# A nanobody against the helical face of ClpS

The nanobody in this study covers a patch of two helices and their neighbouring loops on the ATP-dependent Clp protease adapter protein ClpS, from an unclassified Rhizobium. All structures and outcomes described here are computed, and none has been measured.

Target: MSDNDIALKPKARSKPKLDRPKLYKVILVNDDFTPREFVIMVLKAVFRMSEETGYRVMLTAHKLGTSVVVVCAKDIAETKAKEAVDFGKEAGFPLMFVTEPEE

Starting nanobody: EVQLQASGGGLVQAGGSLRLSCAASRSLVFVRINGWYRQAPGKQRELVASIRLNGDTDYPDSVKGRFAISRDNAENTVYLQMNSLKPEDTAVYYCNTETFMGEEFWGQGTQVTVSS

Computed backbone of the complex, before any changes:
Amino acid sequence: MSDNDIALKPKARSKPKLDRPKLYKVILVNDDFTPREFVIMVLKAVFRMSEETGYRVMLTAHKLGTSVVVVCAKDIAETKAKEAVDFGKEAGFPLMFVTEPEE
Amino acid sequence: EVQLQASGGGLVQAGGSLRLSCAASRSLVFVRINGWYRQAPGKQRELVASIRLNGDTDYPDSVKGRFAISRDNAENTVYLQMNSLKPEDTAVYYCNTETFMGEEFWGQGTQVTVSS
């Protein structure tokens, strides 16, 4: 698989001084035990990714150690991260998603 | 698409045993849960056994200790071992597969008849 780091879009110019809700990243953390097809399936089921997008997110985590999955409101981010981790627990894999604020 | 084929039903005397099989048309890797259900005439369909991807199993009290679900990933097959059968176990038995995507697949039924 080719490395497609340049697929990221440049940041849009920030908007004027309107107070914005604090957003959180959901981050996929690479591990050596969860099968990649399972990771892709969780990305599709919980985060509504296409097969192709899920594959790219999984490969990014494999290559770089982590991959940002989505940026959203705090409680949505925490709920989806927990749901994804719980899929791994149910399947017997150490699959890990974490949340952190977006600066 | 997954297609499920249930087999192994038949007529058996009370106290006897049967082993049901549910063969899938393709590999079932990363299936969330496999289940066996039964439906007697005039009754609602009820779960009798389930097995999760990690191997965890669950049974209602009516069959616990008598029925055992197992899975053979190499053969794409899920089994239900039924021991100490009673006439009240008489029903059509269905197998079922649920995926982590929320899809649900059902096999055709296989008749189990337990005589006194």

Residues are numbered sequentially along each chain, not by an antibody scheme, and every substitution is in the binder.

Initially, the binder's CDR1 sets F30 against target P35, E37, F38 and F93. R32 (CDR1) and R52 (CDR2) form salt bridges with target E90. Also in CDR2, L53 touches target A91, and N54 hydrogen-bonds to the E90 backbone. From CDR3, F100 meets target F38, M41 and F87, while M101 lies against M41, K44 and A45.

## V29→F/L53→V/E98→R

This mutant is predicted to bind worse than the starting design. Of the replaced residues, only L53 has a steady contact, with target A91; V29 in CDR1 and E98 in CDR3 have none. The mutant cannot be placed reliably on ClpS, so its contacts offer no explanation.

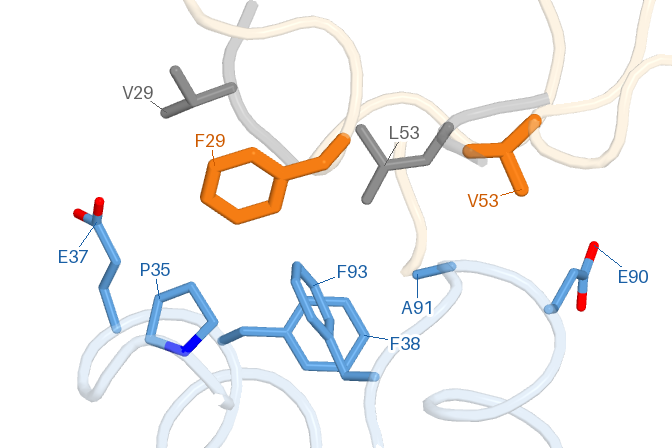
L53→V and V29→F near target P35, F38, A91 and F93, with old side chains gray, new ones orange and target residues blue. Dashes in these pictures mark polar contacts in a single prediction; the description keeps to bonds found in a majority of the models.

## V29→F/L53→V

The pair scores far below the starting design, and its placement is again uncertain. It differs from the previous mutant only in keeping E98, so arginine there appears to soften the loss, perhaps by adding positive charge near an acidic patch.

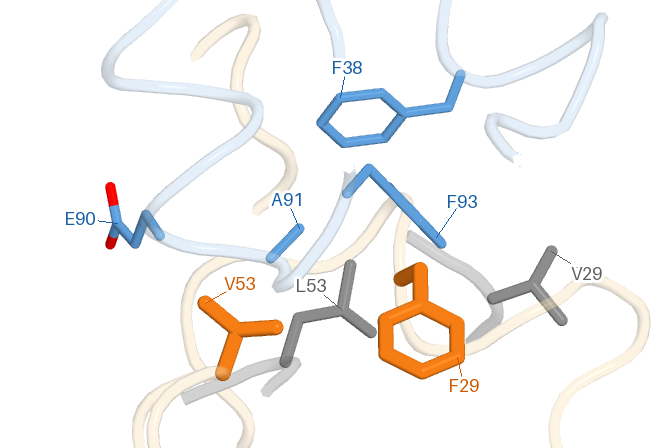
L53→V and V29→F beside target F38, E90, A91 and F93.

## F30→Y/R32→G/R52→N

These substitutions are predicted to weaken binding greatly. Neither glycine nor asparagine can replace an arginine's salt bridge to target E90, and tyrosine adds a hydroxyl where F30 meets a largely nonpolar surface. Either change could matter, but no dependable binding geometry emerges.

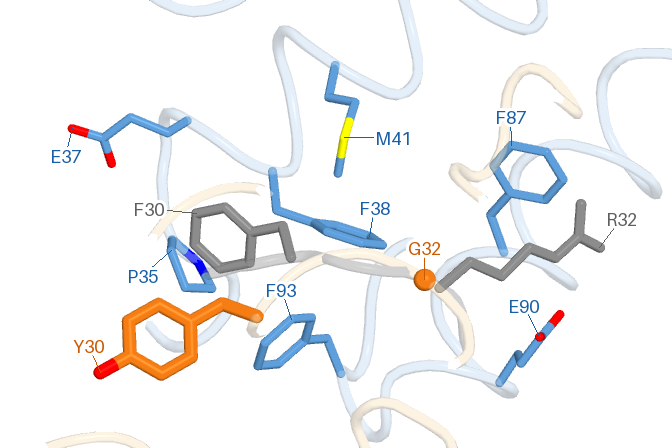
F30→Y and R32→G, overlaid on the earlier design's pose, near target P35, F38, E90 and F93.

## R32→H/R52→E/F100→L

In silico, this combination underperforms the starting design by a wide margin, with no settled position on the target. Histidine is short and mostly neutral, and a glutamate at 52 may repel target E90. Leucine also offers less surface than F100 to target F38, M41 and F87.

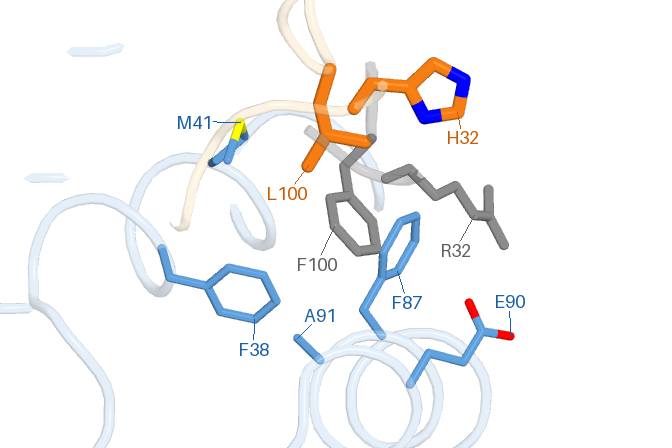
F100→L and R32→H with target F38, M41, F87 and E90.

## R32→Y/F100→V

Replacing these two residues is predicted to be severely damaging. R52 remains, yet the complex cannot be modelled with confidence. Tyrosine lacks the charge that pairs R32 with target E90, and valine probably falls short of the hydrophobic surface that F100 covers.

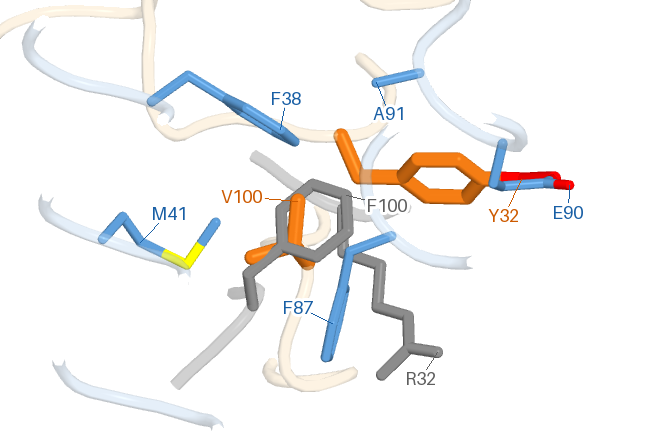
F100→V and R32→Y with target F38, M41, F87 and E90.

## R32→L/N54→M

The mutant is predicted to bind far worse than the starting design. Both original residues make polar contacts with target E90, one to its carboxylate and one to its backbone. Nonpolar side chains cannot reproduce these, a plausible reason why no clear binding mode appears.

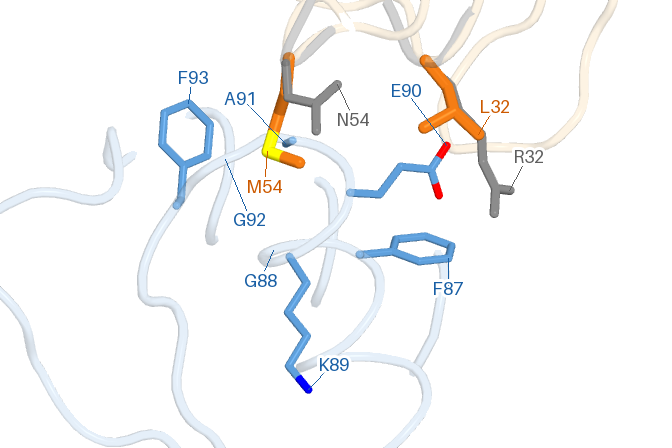
N54→M and R32→L, overlaid on the earlier design's pose, around target E90, A91 and G92.

## L53→V/M101→E

This pair scores below the starting design, and where it sits is unclear. Valine shortens the side chain facing target A91. Glutamate might pair with target K44, but it also puts a charge where M101 touches the nonpolar M41 and A45, which may cost more than it gains.

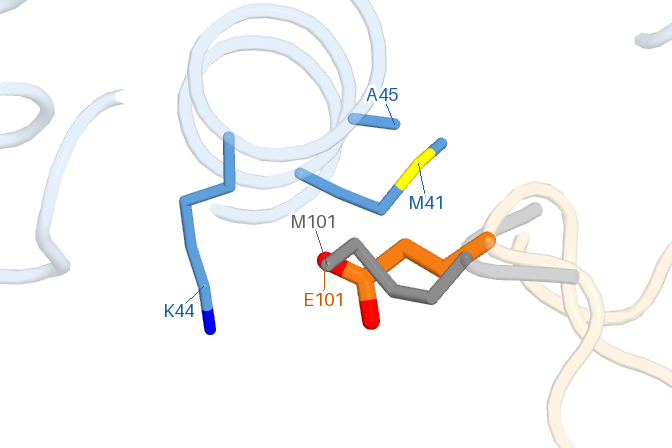
M101→E next to target M41, K44 and A45.

## F30→V/L53→D/N54→T

A large loss of binding is predicted, and the mutant finds no reliable orientation. Valine removes the ring lying against target F38 and F93, aspartate brings negative charge close to E90, and threonine may not reach the backbone that N54 bonds to. Their effects cannot be separated.

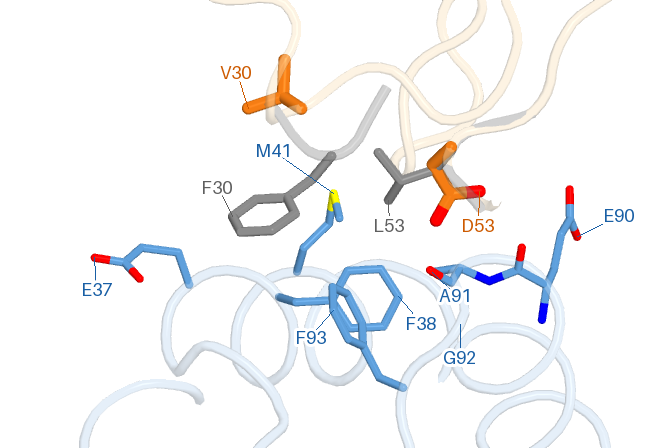
F30→V and L53→D, overlaid on the earlier design's pose, near target F38, E90, A91 and F93.

## F30→L/T57→I

This mutant outperforms the starting design in silico and becomes the best design so far. L30 keeps the contact with target E37 and reaches M41. Neighbours take over the surface the ring has left: binder V29 now touches P35, and L53 extends to F38 and F93. Meanwhile, N54 loses its backbone hydrogen bond and M101 leaves target K44.

A flexible leucine may let the loops settle more closely on the hydrophobic patch. Position 57, in CDR2, has no steady contact before or after, but an indirect contribution remains possible.

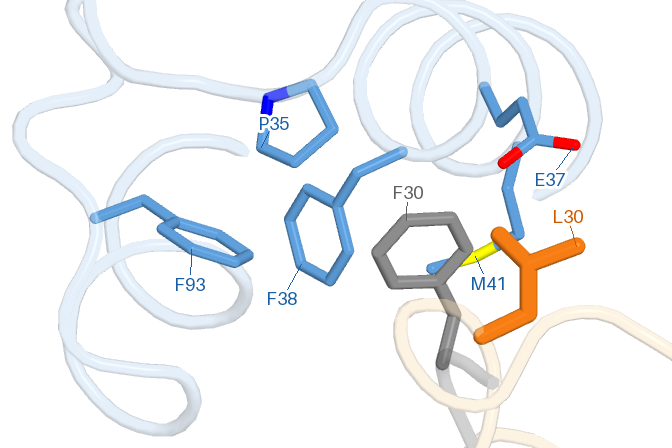
F30→L among target P35, E37, F38, M41 and F93.

## V29→T/L53→D/N54→H

Against the new best design, these substitutions are predicted to be highly damaging, leaving the placement unresolved. Binder V29 had met target P35 and E37, L53 had met F38, A91 and F93, and N54 had touched A91. Polar replacements probably suit this mostly nonpolar surface poorly, especially a charged aspartate beside the aromatic rings.

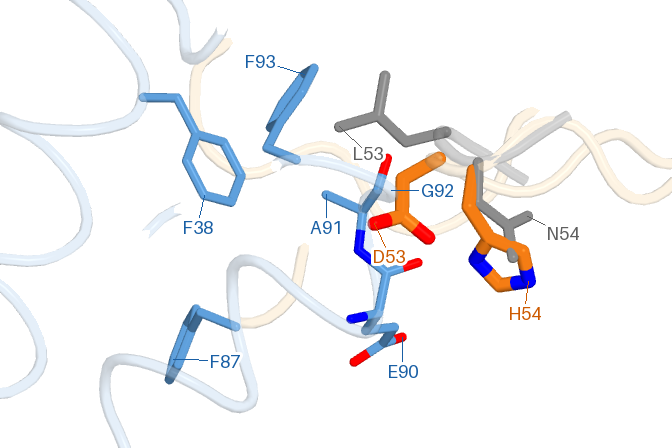
L53→D and N54→H, overlaid on the earlier design's pose, near target F38, E90, A91 and F93.

## S27→K/L53→I

The mutant scores far below the best design so far. S27, in CDR1, hydrogen-bonds to target E37, and lysine may be too long for that spot despite its complementary charge. Isoleucine changes the shape presented to target F38, A91 and F93. Without a trustworthy model of the complex, the cause stays open.

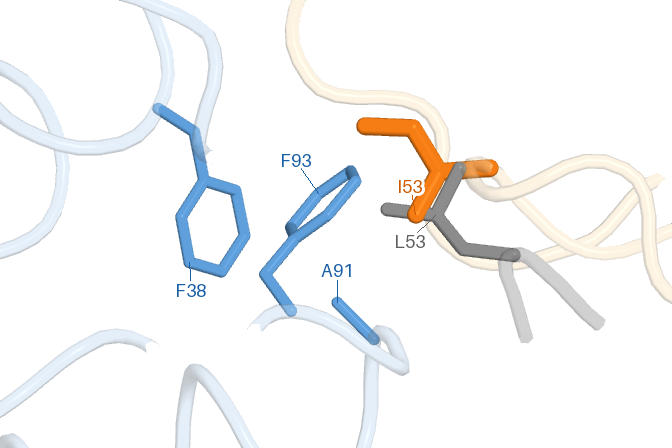
L53→I facing target F38, A91 and F93.

## S27→T/R52→M

Here binding is predicted to weaken sharply. T27 only grazes target E37, to which serine had hydrogen-bonded, and M52 only brushes E90, with which arginine had formed a salt bridge. Binder N54 regains its hydrogen bond to the E90 backbone, but this apparently does not make up for losing polar contacts at both glutamates.

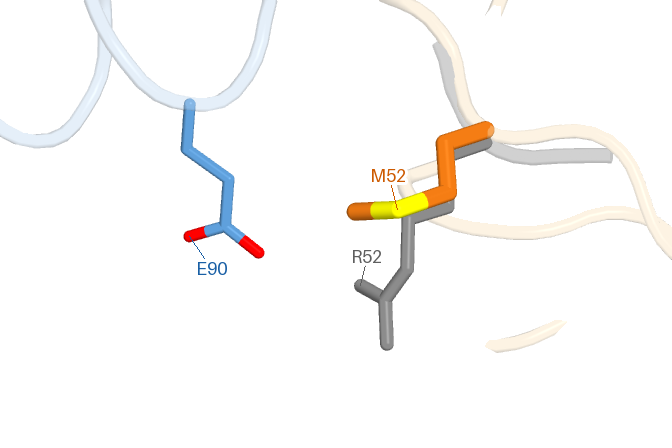
R52→M beside target E90.

## V29→F/L53→V/D58→E

This combination is predicted to strengthen binding and is carried forward. F29 keeps target P35 and trades E37 for F38 and F93, bringing ring against ring. The shorter V53 withdraws from those rings to E90 and A91. Binder L30 shifts from target M41 to F38, and R52 loses its salt bridge. Position 58, in CDR2, has no steady contact with either side chain.

V29→F/L53→V scored far below the starting design when F30 was present. Leucine at 30 may leave room for a ring at 29, although I57 and E58 also distinguish the two mutants.

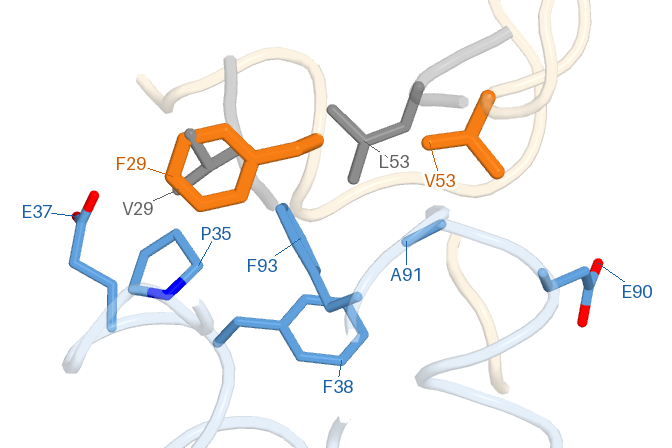
V29→F and L53→V with target P35, F38, E90, A91 and F93.

## F29→Y/R32→V/N54→I

The mutant underperforms the best design so far by a large margin in silico, and its position is uncertain. Valine removes the R32 salt bridge to target E90, while tyrosine adds a hydroxyl to the ring facing P35, F38 and F93. N54 had only a faint contact with E90, so it seems to have less to lose.

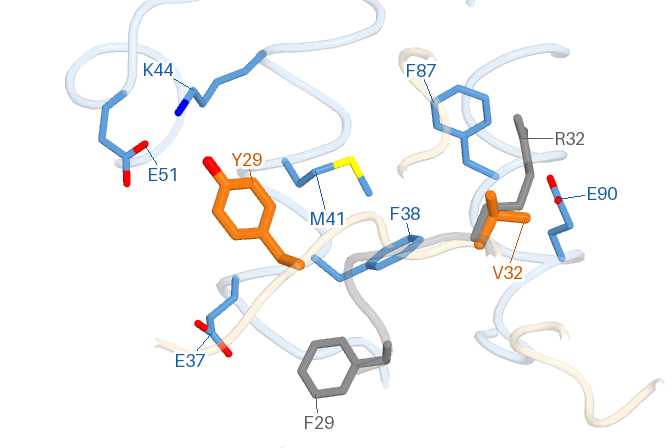
F29→Y and R32→V, overlaid on the earlier design's pose, near target E37, F38, F87 and E90.

## N34→A/E98→R/F100→W

These substitutions are predicted to be advantageous, and all are retained. W100 keeps the contacts of F100 with target F38, M41, F87 and E90, and adds A91. Binder R52 recovers its salt bridge, S27 rests against target E37, and L30 returns to M41, while F29 and L30 both leave F38.

The larger indole plausibly covers the hydrophobic surface more fully. Positions 34 (CDR1) and 98 make no steady contacts before or after, but R98 seemed helpful earlier, so tryptophan cannot take sole credit.

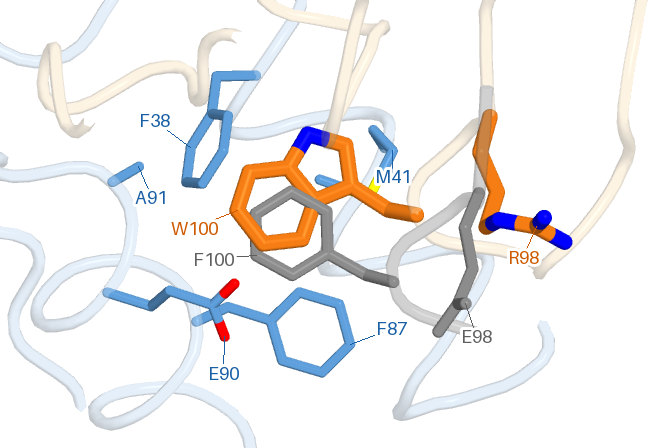
F100→W and E98→R with target F38, M41, F87, E90 and A91.

## F29→L/L30→V/R32→S

This mutant is predicted to bind much worse than the best design so far and cannot be positioned with confidence. All these CDR1 side chains shrink, which probably thins the contacts of position 29 with target P35 and F93 and of position 30 with E37 and M41. Serine also gives up the salt bridge to E90.

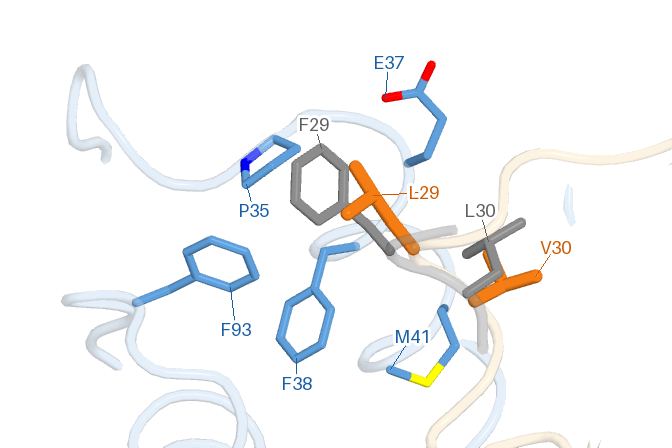
F29→L and L30→V near target P35, E37, M41 and F93.

## The final design

The best design overall carries V29→F/F30→L/N34→A/L53→V/T57→I/D58→E/E98→R/F100→W. It scores far above the starting design, and its interface is predicted with confidence.

Final nanobody: EVQLQASGGGLVQAGGSLRLSCAASRSLFLVRIAGWYRQAPGKQRELVASIRVNGDIEYPDSVKGRFAISRDNAENTVYLQMNSLKPEDTAVYYCNTRTWMGEEFWGQGTQVTVSS

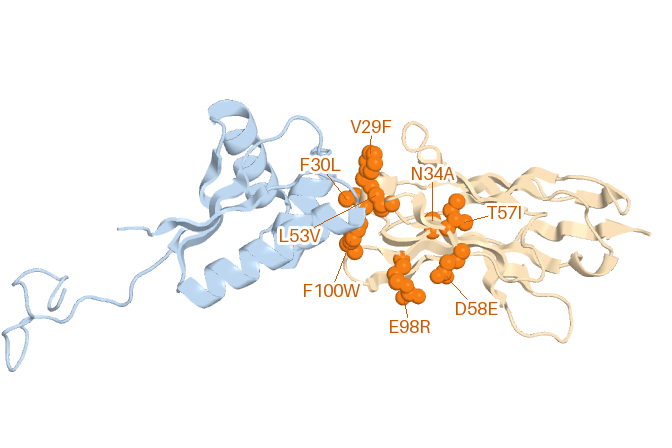
The final complex, with ClpS pale blue, the nanobody pale orange and side chains that differ from the start as orange spheres.

## What this surface asks of a binder

The predictions favor hydrophobic coverage flanked by polar contacts to the target's glutamates. A large aromatic at binder position 100 covers target F38, M41 and F87. Phenylalanine at 29 covers P35 and F93, preferably with leucine at 30 reaching E37 and M41. Binder V53 meets A91 and F93, N54 rests on A91, and M101 touches A45.

At the edges, the predictions favor serine at 27 to hydrogen-bond with target E37, and arginines at 32 and 52 to pair with E90. Every mutant that replaces R32 scores far lower, whereas one improved design does without the R52 salt bridge.

The models disfavor mutants that remove these arginines, shrink position 100, place valine at 30, replace N54, or put acidic side chains at 52, 53 or 101. Because substitutions always came in groups, these are patterns rather than isolated effects, and positions 29, 30 and 53 are best judged together.